An antirestriction protein poses a mixed chemical problem at this site: its helices display aromatic rings among polar and charged groups, so a binder must cover the rings while offering partners to their neighbors. The binder here is a nanobody, numbered sequentially along its chain. None of these designs was made or assayed, and all structures and binding effects are predictions.

Target sequence: MSVKIDAKLITIGNDQVNLMGDYGIEKINYLDMFKKHQNDEENGHHTTQEMWNFLNQLENYIYYFAGDLAGEQYTGGYWSMDNGFFILNGSDDKKIRLESCFGNPYELSLLEFSIVVNLFALSHLCMWAYENNKSLINSLAVFFSDYVKETMKANEDYLQLEAIYTLID

Starting nanobody: QVQLQESGGGLVQAGGSLRLSCAASGTIFRIFDMGWYRQAPGKEREFVATIFSSGFTDYADSVKGRFTISRDNAKNTVYLQMNSLKPEDTAVYYCAVDVLGRIYERYWGQGTQVTVSS

Each candidate is built from the incumbent, the best design so far. Substituted residues belong to the binder, and the residues they touch belong to the target.

## Candidate 1

What happens to predicted affinity with D33→N, Y104→L and R106→S? D33 in CDR1 grazes W128, while in CDR3, Y104 rests against H124 and M127, and R106 hydrogen-bonds to N132.

It falls, and the starting design stays. No reliable pose emerges, but losing both a ring and a long hydrogen-bond donor may be the cost.

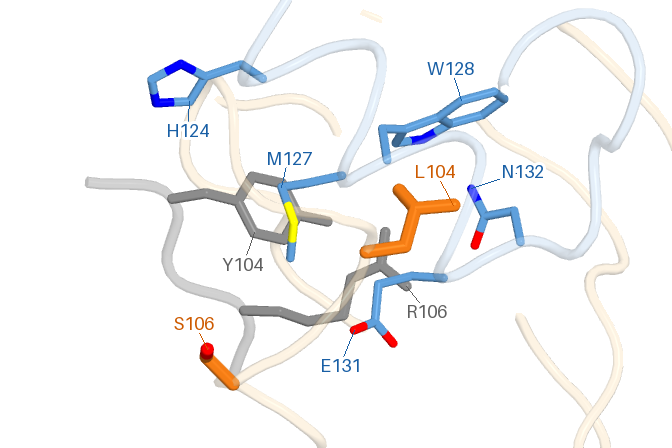
Y104→L and R106→S overlaid on the incumbent's pose near target H124, M127 and N132, with old side chains gray, new ones orange and target residues blue. In every panel, a dashed line is a polar contact in that particular model; only those that persist from model to model count as bonds in the text.

## Candidate 2

What's the binding verdict on L100→K and G101→L in CDR3? L100 nestles among Y61, Y64, F65 and H124. Its backbone hydrogen-bonds to Y64, and that of G101 to H124.

Unfavorable: weaker binding is predicted. The new contacts are uncertain, though the aromatic patch probably tolerates charge or extra bulk poorly.

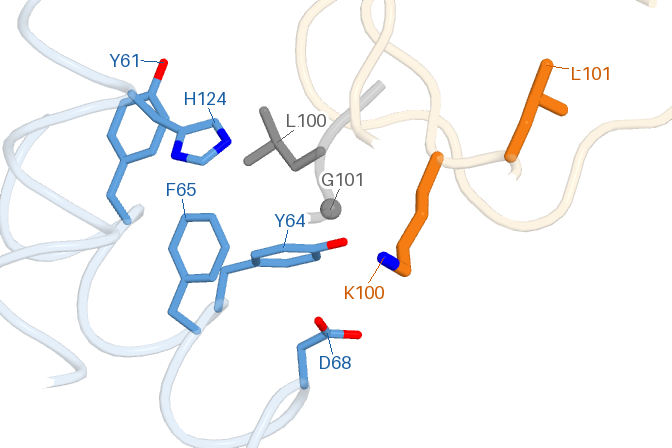
L100→K and G101→L overlaid near target Y61, Y64, F65 and H124.

## Candidate 3

Do R30→K, F32→R and R102→Y strengthen or weaken the complex? In CDR1, R30 forms a salt bridge with D68, and F32 lies against N60, Y61 and Y64. In CDR3, R102 hydrogen-bonds to the backbones of E99 and L167 and touches S100, C101 and F120.

They are predicted to weaken it, leaving the pose unresolved. Arginine may be a poor substitute for a ring, and tyrosine cannot donate hydrogen bonds as freely as arginine.

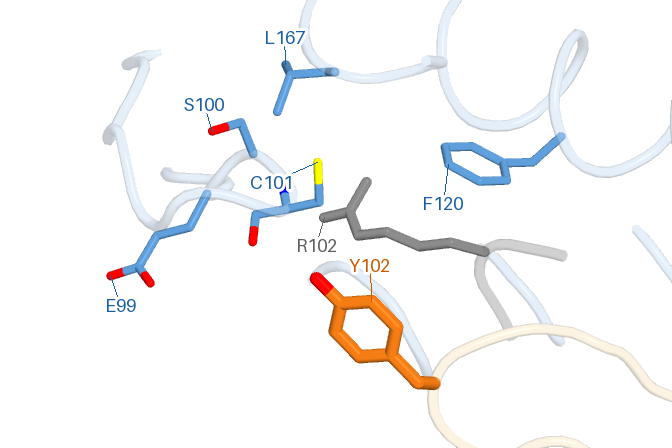
R102→Y overlaid near target E99, C101, F120 and L167.

## Candidate 4

What do L100→I and R106→K do to the strength of the complex? L100 occupies the aromatic patch around Y64, and R106 bonds to N132.

They weaken the modelled complex, with no clear placement. Hydrophobicity and charge are preserved, so shape or reach may matter.

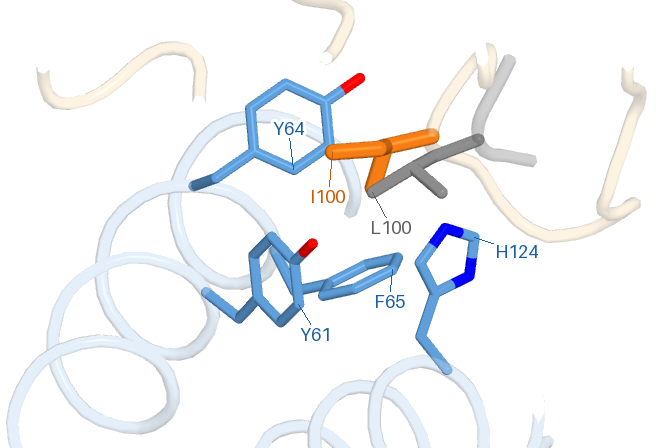
L100→I beside target Y61, Y64, F65 and H124.

## Candidate 5

Which way does binding move with F56→Y and R106→S? F56 in CDR2 leans on N56 and Q57, and R106 reaches N132.

Downward: predicted binding deteriorates. The geometry is uncertain, and either the added ring hydroxyl or the lost arginine could be responsible.

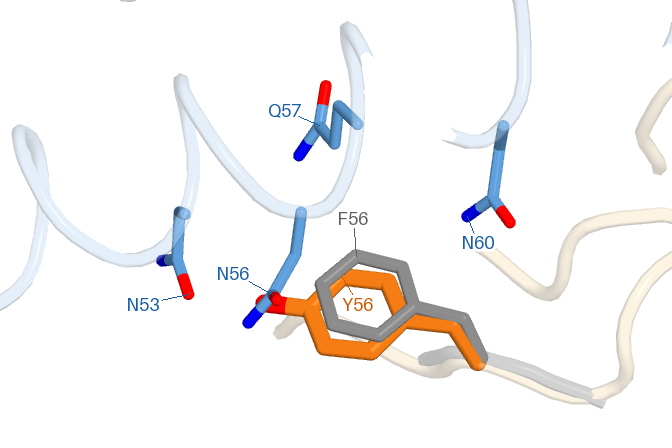
F56→Y overlaid near target N56 and Q57.

## Candidate 6

What happens to affinity with L100→S and G101→N? L100 fills the aromatic patch, and the pair's backbones bond to Y64 and H124.

Predicted affinity falls, without a dependable pose. Serine offers little nonpolar surface, and asparagine may crowd the loop where glycine fits.

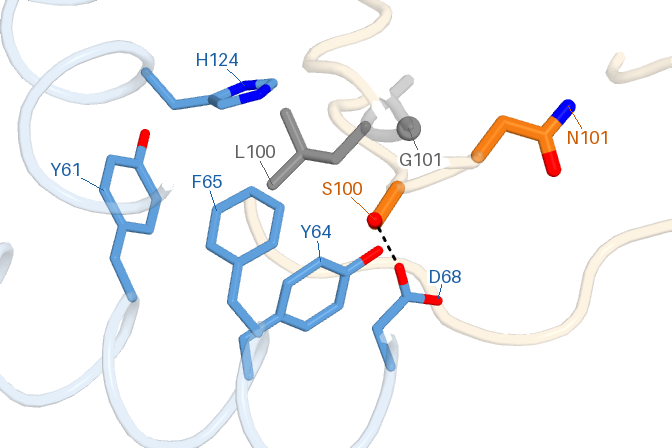
L100→S and G101→N beside target Y64, F65 and H124.

## Candidate 7

What's the verdict on I103→V and Y104→G in CDR3? I103 only brushes H124, whereas Y104 covers H124 and M127.

Unfavorable: binding is expected to weaken. The new contacts cannot be trusted, but glycine removes a whole ring and may loosen the loop.

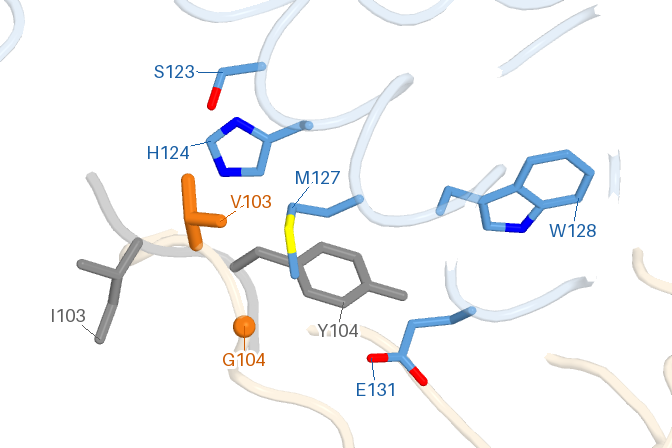
I103→V and Y104→G overlaid near target H124 and M127.

## Candidate 8

Do D58→Q and G101→T strengthen or weaken the complex? D58 in CDR2 hydrogen-bonds to N53 and Q57 and forms a salt bridge with K134. The G101 backbone bonds to H124.

They weaken it in the prediction, and placement is doubtful. Neutral glutamine cannot keep a salt bridge, and branched threonine may strain CDR3.

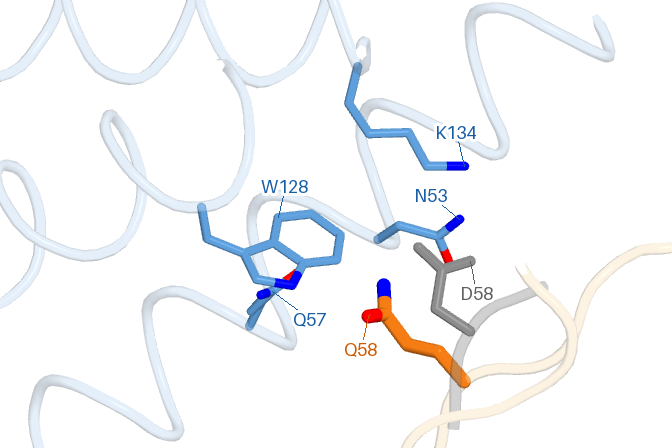
D58→Q beside target N53, Q57 and K134.

## Candidate 9

What do T50→R, F52→Y and L100→E do to the complex? In CDR2, T50 meets W128, and F52 meets Q57 and Y61. L100 sits among the rings around Y64.

They are predicted to weaken it. No firm pose results, but burying new charges against aromatic surfaces is plausibly costly.

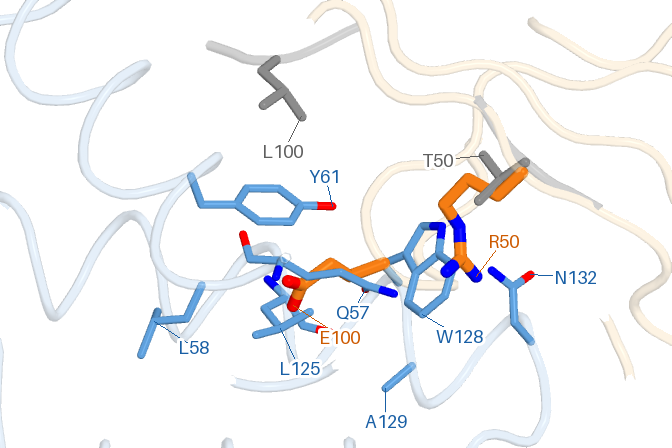
L100→E and T50→R overlaid near target Y61 and W128.

## Candidate 10

Which way does binding move with Y59→F, I103→Y and Y104→V? Y59 in CDR2 skims K134, I103 skims H124, and Y104 presses on H124 and M127.

Downward: computed binding worsens, and the pose is unsettled. Valine may be too short to replace tyrosine, though the other substitutions could contribute.

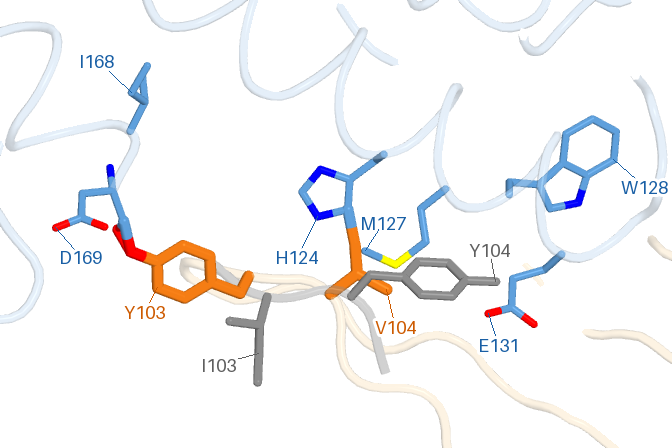
I103→Y and Y104→V beside target H124, M127 and W128.

## Candidate 11

What happens to affinity with F56→Y and G101→F? F56 contacts N56 and Q57, and G101 holds H124 through its backbone.

Expected affinity falls, with no trustworthy geometry. A ring may not fit in glycine's place, but F56→Y, shared with candidate 5, is also suspect.

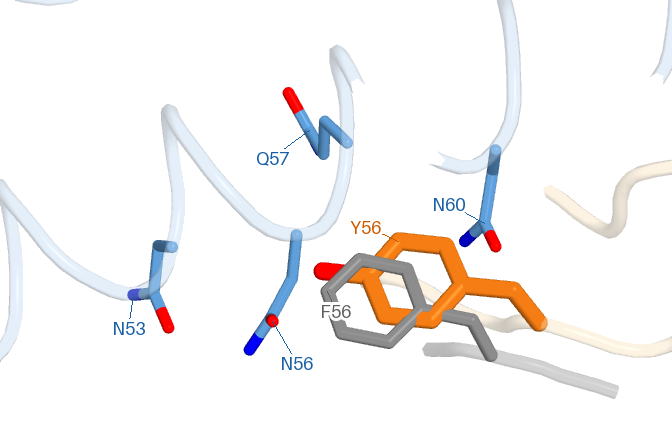
F56→Y beside target N53, N56, Q57 and N60.

## Candidate 12

What's the verdict on F52→I, R102→K and Y104→L? F52 touches Q57 and Y61, R102 bonds to the E99 and L167 backbones, and Y104 covers H124 and M127.

Unfavorable: modelled binding is weaker. The contacts are unresolved, but flat rings and arginine's planar tip may fit better than these replacements.

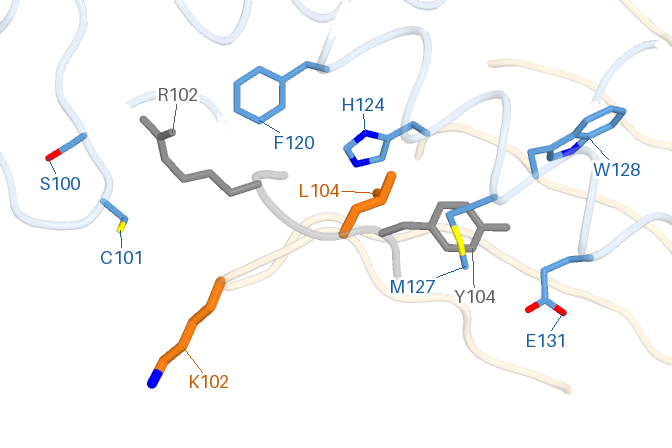
R102→K and Y104→L overlaid near target C101, F120, H124 and M127.

## Candidate 13

Do R30→K, D98→R and Y104→G strengthen or weaken the complex? R30 pairs with D68, D98 in CDR3 grazes W128, and Y104 lies on H124 and M127.

They are expected to weaken it, so the starting design remains the incumbent. With no reliable pose, the charge reversal and the missing ring are only possible causes.

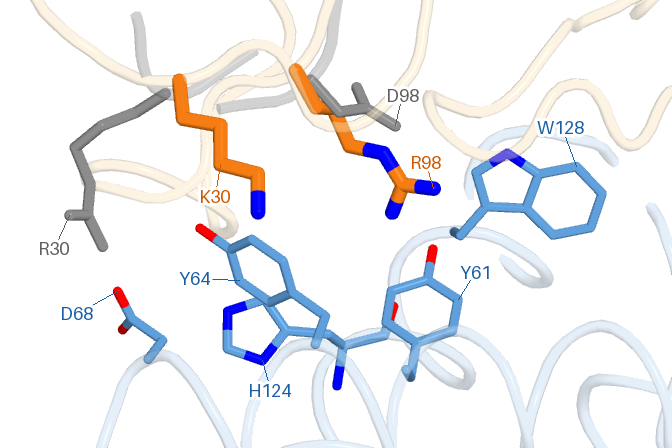
R30→K and D98→R overlaid near target D68 and W128.

## Candidate 14

What do F29→S in CDR1 and S53→N in CDR2 do to the complex? Neither original residue has a lasting target contact.

They strengthen the predicted complex, and both carry forward. Neither new residue steadily touches the target. Elsewhere, binder F52 gains packing with W128, and Y104 with E131. Binder F47 loses its packing with W128, D58 its hydrogen bond to Q57, and D61 its hydrogen bond to H46. These shifts do not clearly explain the gain.

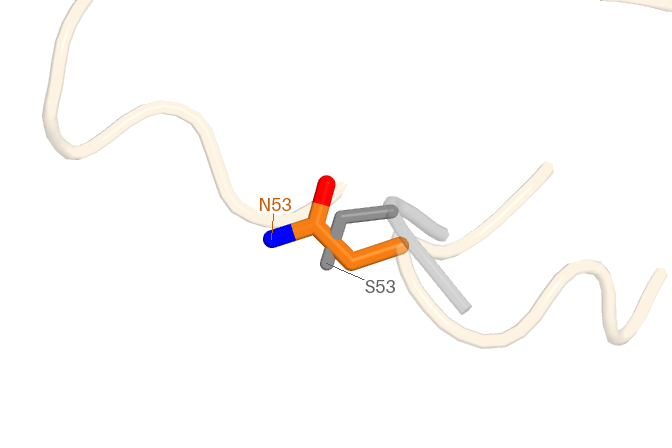
S53→N on the binder, with no target residue close enough to draw.

## Candidate 15

Which way does binding move with D33→L, V99→I and L100→P? D33 brushes Y61 and W128, and V99 in CDR3 has no steady contact. L100 fills the aromatic patch and bonds to Y64 through its backbone.

Sharply upward: predicted binding improves greatly, and all three join the incumbent. L33 still only brushes Y61 and W128, while I99 now grazes Y64. P100 keeps the backbone bond and rests on Y64 and F65, giving up Y61 and H124.

Binder F47 regains W128, F52 trades W128 for N60, Y104 loses packing with W128 and E131, and D58 approaches the like-charged E50. Proline may stiffen CDR3 in a useful shape, and leucine may be easier to bury than aspartate, but no substitution can be credited alone.

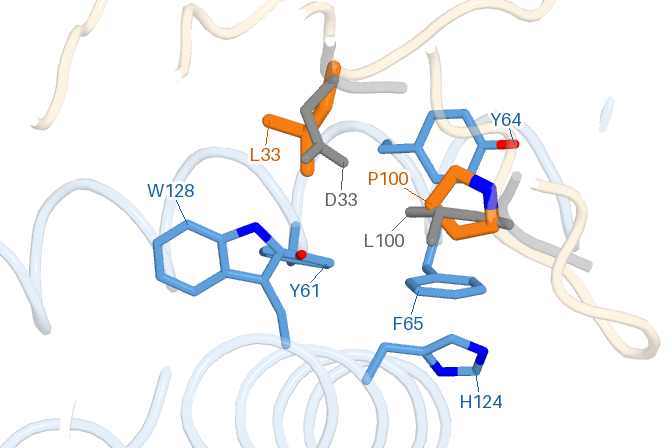
L100→P and D33→L beside target Y61, Y64, F65 and W128.

## Candidate 16

What happens to affinity with T50→V, F52→Y and R106→D? T50 touches W128, F52 lies against Q57, N60 and Y61, and R106 now forms a salt bridge with E131.

Predicted affinity falls steeply, and the incumbent stays. The pose is uncertain, but aspartate could repel E131, and removing one hydroxyl while adding another may disturb CDR2.

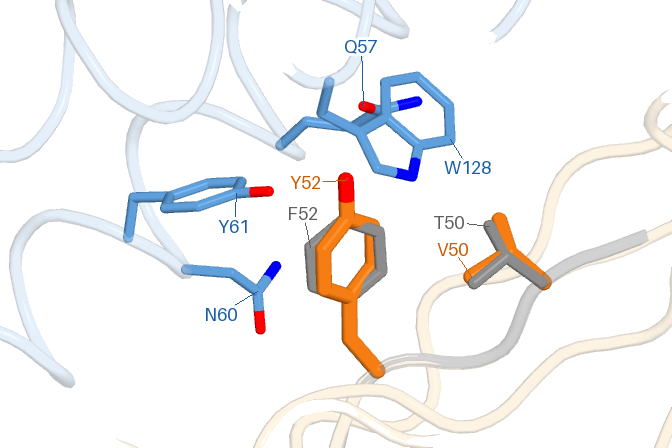
F52→Y and T50→V overlaid near target Q57, N60, Y61 and W128.

## The resulting design

Candidate 15 is the best overall, carrying F29→S, D33→L, S53→N, V99→I and L100→P. It is predicted to bind far better than the start, with a confidently modelled interface.

Final nanobody: QVQLQESGGGLVQAGGSLRLSCAASGTISRIFLMGWYRQAPGKEREFVATIFNSGFTDYADSVKGRFTISRDNAKNTVYLQMNSLKPEDTAVYYCAVDIPGRIYERYWGQGTQVTVSS

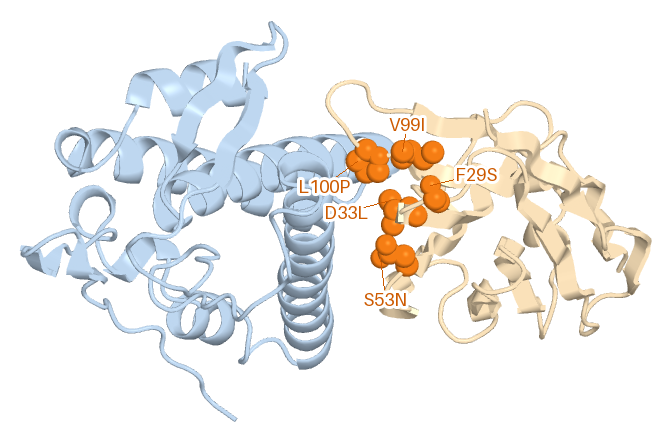
The whole final complex, with the target pale blue, the binder pale orange and side chains that differ from the start as orange spheres.

## What this target wants

The predictions favor nonpolar cover for the target's helices: binder F32 and F52 around Y61, P100 against Y64 and F65, framework F47 with small T50 against W128, F56 along N56 and Q57, and Y104 on H124. They also favor keeping the surrounding polar partners: binder D58 for N53, Q57 and K134, framework Y37 for N132, R102 for the E99 backbone, and R106 for E131.

Because substitutions always come in groups, lessons about single positions are inferences. The predictions disfavor sets that enlarge binder G101, remove the Y104 ring, replace F52, F56, R102 or R106, or put a charged, polar or beta-branched residue at position 100. They favor preserving those anchors, with proline at 100, while varying positions that touch the target lightly or not at all.